A methionine, its flexible and oily side chain within reach of a partner, marks this site on the large ribosomal subunit protein uL13. Our binder is a three-helix miniprotein that lies across it and the neighbouring helices and loops.

Target sequence: MPTYTPKAGDTTRSWYVIDASDVVLGRLASAAATLLRGKHKPTFTPNVDGGDFVIVINADKIAVSGDKLTKKFAYRHSGYPGGLRKRTIGELLEKHPTRVVENAIIGMLPHNKLGRQIQKKLKVYAGPDHPHAAQQPIPFEIKQVAQ

Starting binder: DDEEFLDFLFELMAELLELIEEDDPDEDTYEMYYETIDRYFDKAEKAIQKVKDEDDKEYYQELFKKLKEIYKKLKQ

The two are predicted to dock like this:
Amino acid sequence: MPTYTPKAGDTTRSWYVIDASDVVLGRLASAAATLLRGKHKPTFTPNVDGGDFVIVINADKIAVSGDKLTKKFAYRHSGYPGGLRKRTIGELLEKHPTRVVENAIIGMLPHNKLGRQIQKKLKVYAGPDHPHAAQQPIPFEIKQVAQ
Amino acid sequence: DDEEFLDFLFELMAELLELIEEDDPDEDTYEMYYETIDRYFDKAEKAIQKVKDEDDKEYYQELFKKLKEIYKKLKQ
Repeated sequence: MPTYTPKAGDTTRSWYVIDASDVVLGRLASAAATLLRGKHKPTFTPNVDGGDFVIVINADKIAVSGDKLTKKFAYRHSGYPGGLRKRTIGELLEKHPTRVVENAIIGMLPHNKLGRQIQKKLKVYAGPDHPHAAQQPIPFEIKQVAQ
Repeated sequence: DDEEFLDFLFELMAELLELIEEDDPDEDTYEMYYETIDRYFDKAEKAIQKVKDEDDKEYYQELFKKLKEIYKKLKQ
């Protein structure tokens, strides 16, 4: 007899590690959120946490690509009184690399109780090392969309 | 710190708008970008109301309006 779903919520979770070096922040965040939510699995259900654990390393080396809209706007206003200059993503990354990456990923998760549970599976590190070797995380490579 | 959060929101929204136009992502990724941008506009609107410096507040309001115009064109 084929095995049906024997228990509700019986979910097998993998651990993935993503190297953020030279990866565009928006691409990394969408890929990590996909893994965290389980959208990569055929059993994905939007109201169930069936996703995986995600480790991000080298958050301090993430690439940014898309500041031309805000930079162009800031350029037109750069001489305005008050003297306060807008922070670019590059400047924010220099101060808070793990916070920036975490916030970008969390921002792509559901904004409800489920999303707050999912975000607990995210582990972001500024450098190349992490303390999760015992979990045997699978390296995940972020690919360009082939279209 | 509230202004740092606003700076982050607008920078990430701008990046996602550029990725939508230039990167041609798959449908699941489009959906994720649009949902994120929607939430960030809501958060930014509330955070702008808390900005005390009127010149800074006006700056953020104009940036909000500009990005919203671009976003509406992309959504159709």

Every structure and verdict here comes from computation, with no affinity measured. Each mutant carries replacements in the binder and is compared with the incumbent, the best design so far.

Would glutamate 11 to glutamine, glutamate 62 to asparagine and glutamate 69 to alanine raise or lower binding?

Prediction: Raise it, most likely. The binder's Gln11 stays against the target's Ile89 but trades a hydrogen bond to Thr70 for bonds to Asp67 and the Ser65 backbone. A neutral amide plausibly suits that aspartate better than another acid, though the credit cannot be separated. The binder's Asn62 only grazes the target, and position 69 makes no steady contact. This mutant becomes the incumbent.

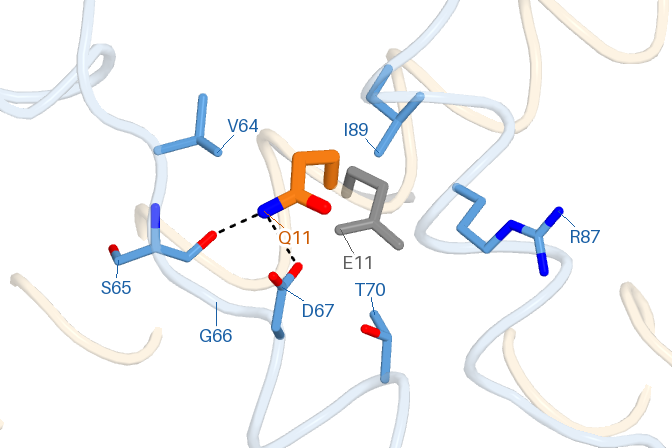
Glutamate 11 to glutamine near the target's Ser65, Asp67, Thr70 and Ile89, with the old side chain gray, the new one orange and target residues blue. Here and below, any dashes link polar atoms that lie close in one sampled model; the discussion ignores those that don't recur across predictions.

Could leucine 19 to methionine, leucine 63 to glutamate and lysine 66 to isoleucine strengthen binding?

Prediction: Yes, probably by a lot. The binder's Ile66 adds the target's Thr70 to the lysine's contact with Phe73, perhaps because a branched hydrocarbon fits there better. Its Met19 keeps the leucine's partners, the target's Gly26 and Arg27, while its Glu63 is peripheral. All three replacements carry forward together.

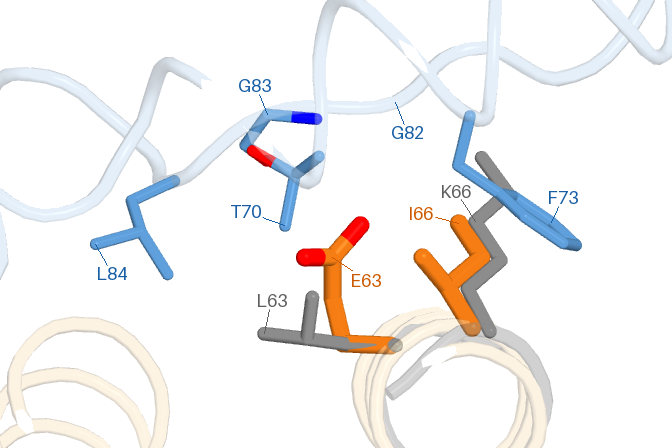
Lysine 66 to isoleucine and leucine 63 to glutamate, overlaid near the target's Thr70, Phe73 and Leu84.

What affinity change is expected for threonine 36 to histidine?

Prediction: A large decrease. On the second helix, histidine keeps the contact with the target's Met108 and adds a hydrogen bond to Ser30. But the binder's Met32 loses Ser30, and its Asp28 loses the target's Lys39, suggesting that the ring crowds its neighbours.

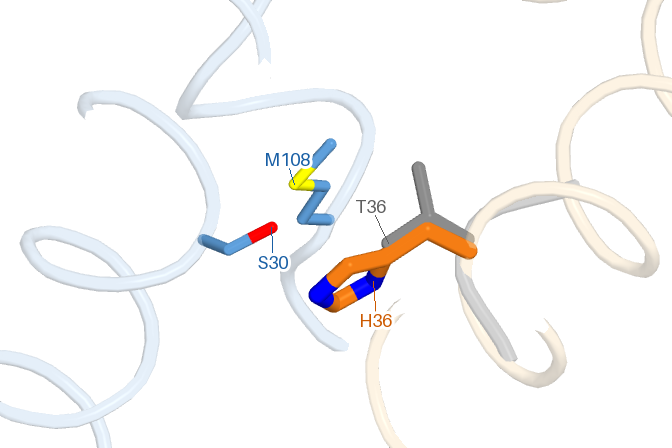
Threonine 36 to histidine, overlaid beside the target's Ser30 and Met108.

Which way does binding move with leucine 12 to arginine, leucine 16 to phenylalanine and glutamate 22 to methionine?

Prediction: Sharply downward, with no reliable bound structure. The leucines had rested on the target's Ala104 and Met108, and the glutamate formed salt bridges with its Arg27 and Lys68. Buried charge, extra bulk or lost ion pairs could each be responsible.

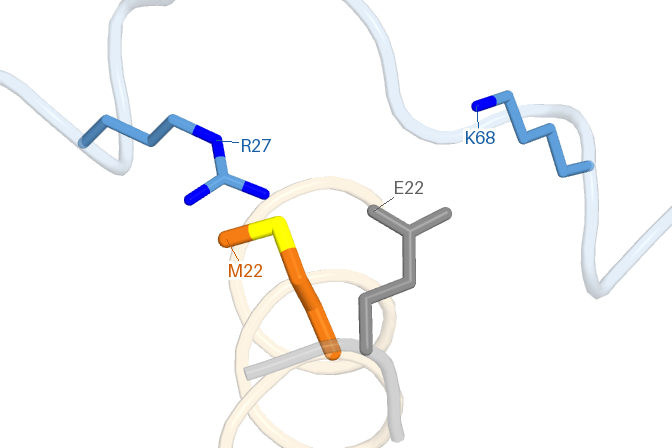
Glutamate 22 to methionine, placed on the incumbent's pose near the target's Arg27 and Lys68.

Should glutamate 15 to histidine raise or lower binding?

Prediction: Lower it, and steeply. This first-helix glutamate hydrogen-bonds to the backbone of the target's Gly26 and Ser65. Histidine keeps only the Gly26 bond, and the binder shifts. A carboxylate seems better able to bridge the two segments.

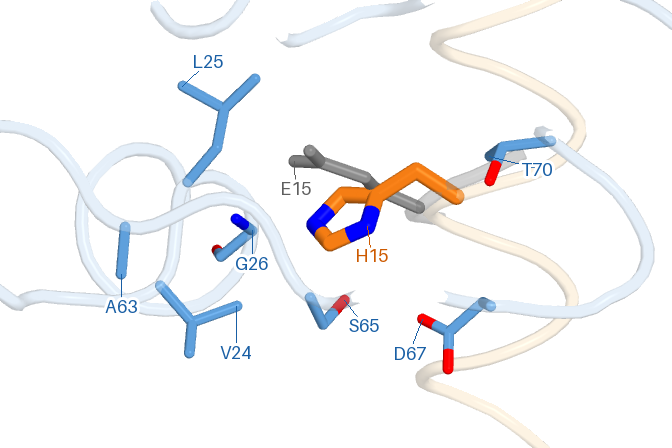
Glutamate 15 to histidine among the target's Val24, Leu25, Gly26 and Ser65.

Could glutamate 21 to methionine boost binding?

Prediction: No, it likely weakens it greatly. Methionine settles against the target's Leu69, which the glutamate only brushed. Meanwhile the binder's Glu18 loses its hydrogen bond to the target's Ser65, and its Ile66 leaves Thr70. These losses may matter, but hardly explain so large a drop.

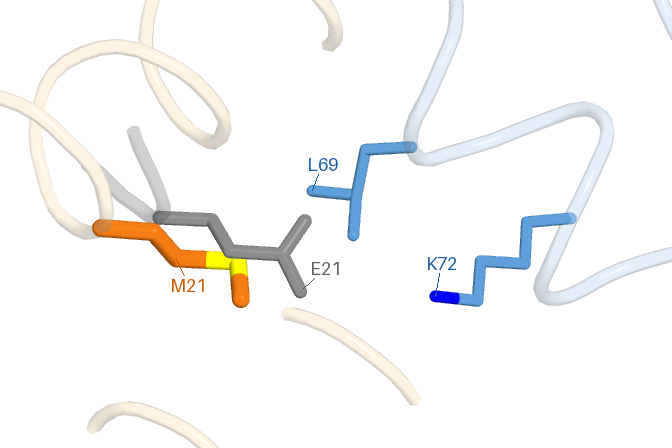
Glutamate 21 to methionine beside the target's Leu69 and Lys72.

How should affinity change with glutamate 18 to valine?

Prediction: A large decrease. The glutamate hydrogen-bonds to the target's Ser65 and the Gly66 backbone, which valine cannot do. Valine instead meets Leu69 and Phe73 as the binder shifts, and the binder's Glu22 loses its salt bridge to the target's Arg27. Those hydrogen bonds probably help position the first helix.

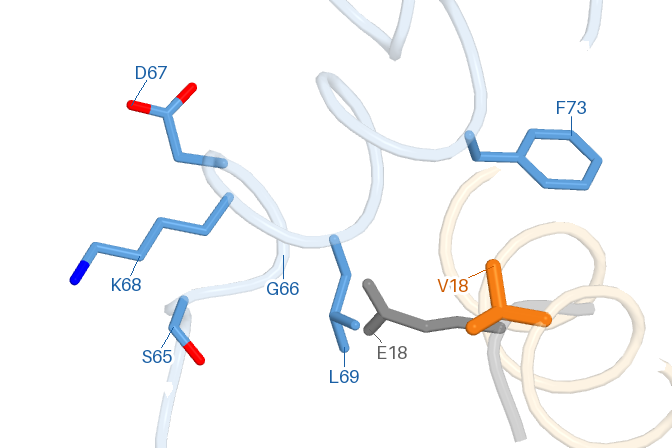
Glutamate 18 to valine near the target's Ser65, Gly66, Leu69 and Phe73.

Where does binding go with glutamate 15 to tyrosine, methionine 32 to glutamine and lysine 65 to isoleucine?

Prediction: Far downward, and the binder finds no convincing placement. The lysine had no steady contact, so suspicion falls on losing the bridging carboxylate or the methionine that lay against the target's Ser30 and Met108.

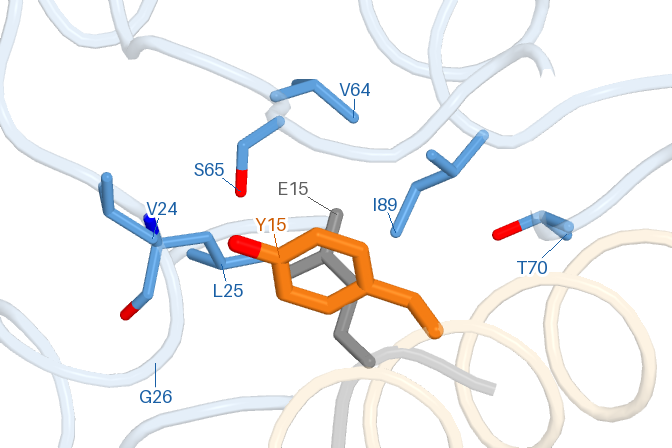
Glutamate 15 to tyrosine near the target's Val24, Gly26 and Ser65.

Would leucine 16 to isoleucine, glutamate 18 to methionine and glutamate 22 to proline raise or lower binding?

Prediction: Lower it considerably, leaving no trustworthy model of the complex. Two acids that gripped the target are gone, proline tends to disrupt helices, and the side chain facing the target's Met108 changes shape. Any of these could contribute.

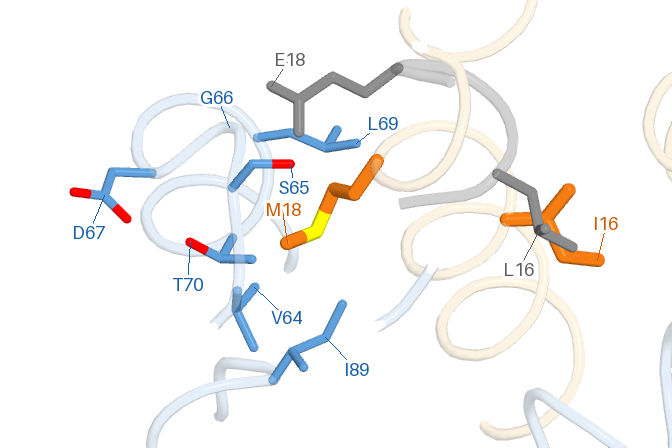
Glutamate 18 to methionine and leucine 16 to isoleucine, with the target's Ser65, Gly66 and Leu69.

Could phenylalanine 8 to tyrosine, leucine 17 to methionine and glutamate 21 to isoleucine tighten binding?

Prediction: No, binding likely falls a long way. The binder's Tyr8 keeps the target's Val100, Asn103 and Ala104, adding Ile89 and a hydrogen bond to the Ala104 backbone. Its Met17 leans on the target's Leu69, which its Ile21 only skims. However, the binder's Ile66 and Ile70 both leave the target's Thr70, so the gains may come at the third helix's expense.

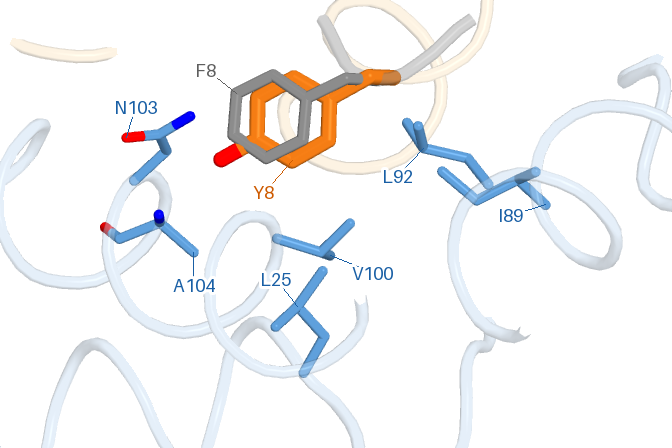
Phenylalanine 8 to tyrosine among the target's Ile89, Val100, Asn103 and Ala104.

What is the expected affinity change for methionine 32 to histidine?

Prediction: A decrease. Histidine stays on the target's Met108 and hydrogen-bonds to its backbone, but gives up Ser30, while the binder's Asp28 loses the target's Lys39. A flexible chain apparently fits here better than a rigid ring.

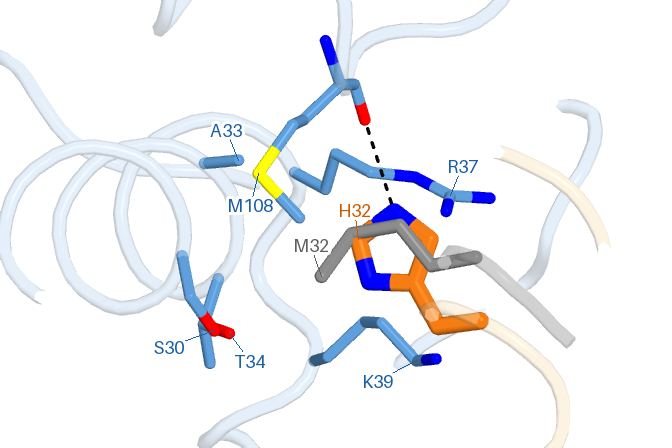
Methionine 32 to histidine near the target's Ser30, Lys39 and Met108.

Which direction does binding take with phenylalanine 10 to alanine, glutamate 63 to lysine and alanine 69 to lysine?

Prediction: It stays about flat. Binder positions 10 and 63 lose only glancing contacts around the target's Leu84, and position 69 touches its Phe73 with either side chain. Little seems to be at stake, and the incumbent stays.

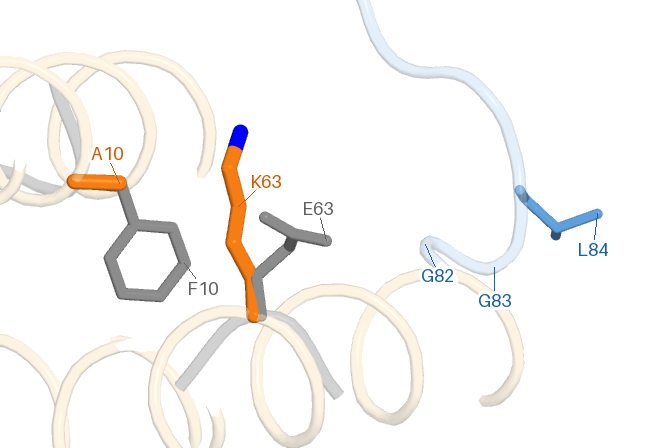
Glutamate 63 to lysine and phenylalanine 10 to alanine near the target's Gly82, Gly83 and Leu84.

Should glutamate 15 to methionine, aspartate 28 to asparagine and tyrosine 60 to arginine raise or lower binding?

Prediction: Lower it substantially, with no dependable binding arrangement. The aspartate had contacted the target's Lys39, and the tyrosine had just reached its Arg85. No replacement is isolated, but losing the binder's Glu15 again accompanies a large drop.

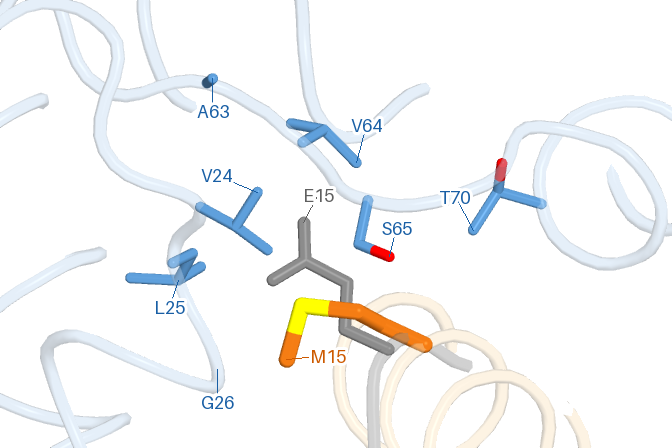
Glutamate 15 to methionine near the target's Val24, Gly26 and Ser65.

Could glutamate 4 to aspartate, glutamate 21 to methionine and tyrosine 40 to phenylalanine improve binding?

Prediction: No, they likely reduce it. The shorter acid switches its salt bridge from the target's Lys95 to Arg87, and the phenylalanine rests on its Gly107. The methionine again meets the target's Leu69 and, having been unfavourable alone, is the natural suspect.

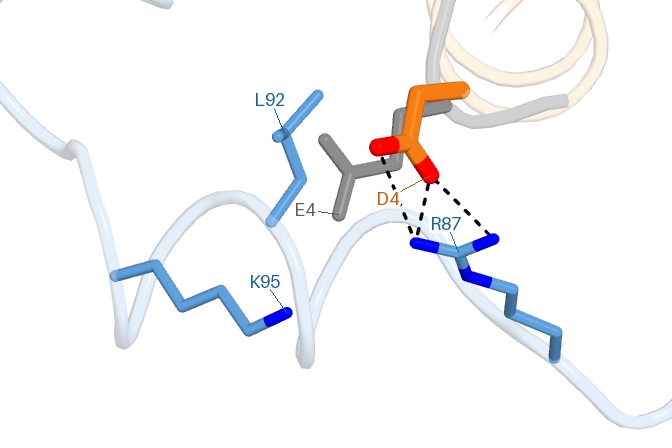
Glutamate 4 to aspartate beside the target's Arg87, Leu92 and Lys95.

What happens to affinity with aspartate 7 to alanine?

Prediction: An increase. Alanine keeps the contact with the target's Thr88 and adds Arg85, to which the binder's Gln11 now hydrogen-bonds. On the third helix, the binder's Asp56 and Tyr59 gain the target's Leu84 and Pro81, respectively. The smaller side chain may allow a closer approach, and this mutant becomes the incumbent.

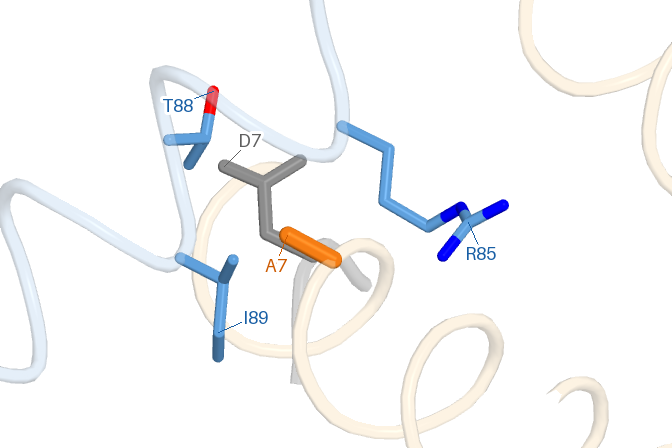
Aspartate 7 to alanine near the target's Arg85, Thr88 and Ile89.

Which way does binding move with phenylalanine 10 to serine, alanine 14 to isoleucine and aspartate 23 to glutamate?

Prediction: Essentially nowhere. The serine and isoleucine both pack against the target's Arg85, and the longer acid preserves the salt bridge to its Arg27. The binder's Glu18 loses the target's Gly66, so gains and losses may cancel. The incumbent stays.

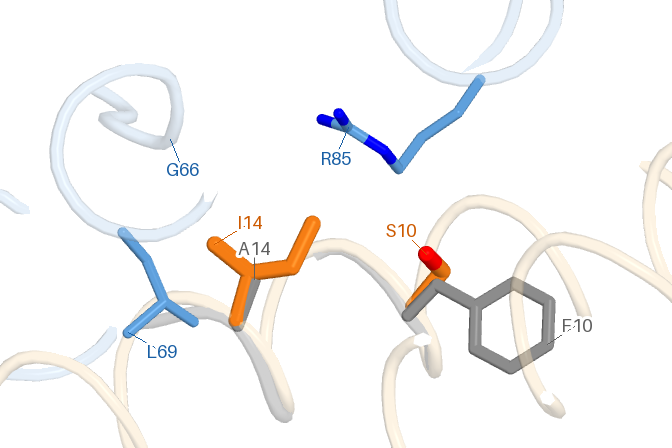
Alanine 14 to isoleucine and phenylalanine 10 to serine near the target's Gly66, Leu69 and Arg85.

The best design overall carries Ala7, Gln11, Met19, Asn62, Glu63, Ile66 and Ala69. It is predicted to bind far better than the start, with a confidently modelled interface.

Final binder: DDEEFLAFLFQLMAELLEMIEEDDPDEDTYEMYYETIDRYFDKAEKAIQKVKDEDDKEYYQNEFKILKAIYKKLKQ

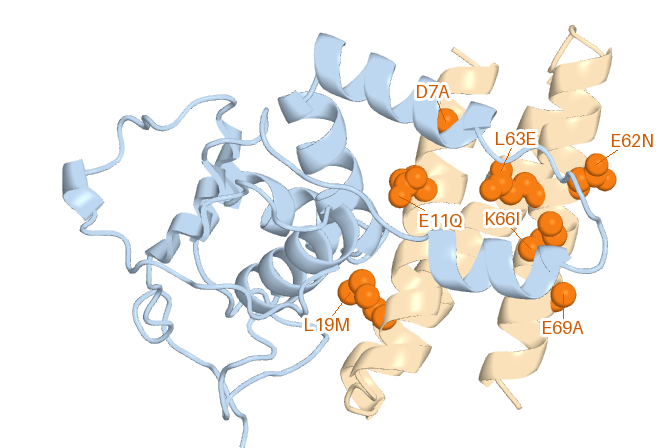
The final complex, with the target pale blue, the binder pale orange and side chains that differ from the start as orange spheres.

For this target, the predictions favor a first helix anchored by the binder's Glu15 and Glu18, which hydrogen-bond around the target's Gly26, Ser65 and Gly66. They also favor a small residue at binder position 7 and keeping glutamate at 21.

Other preferences are less certain because they were never tested singly. In the binder, these are an amide at 11, acids at 22 and 23 facing the target's Arg27, and hydrophobic side chains at 8, 12, 16, 19 and 66.

Beside the target's Met108, the predictions favor the binder's Met32 and Thr36 over histidine. Above all, avoid trading the first helix's anchoring glutamates for oily or ring-shaped side chains, even where these make new contacts.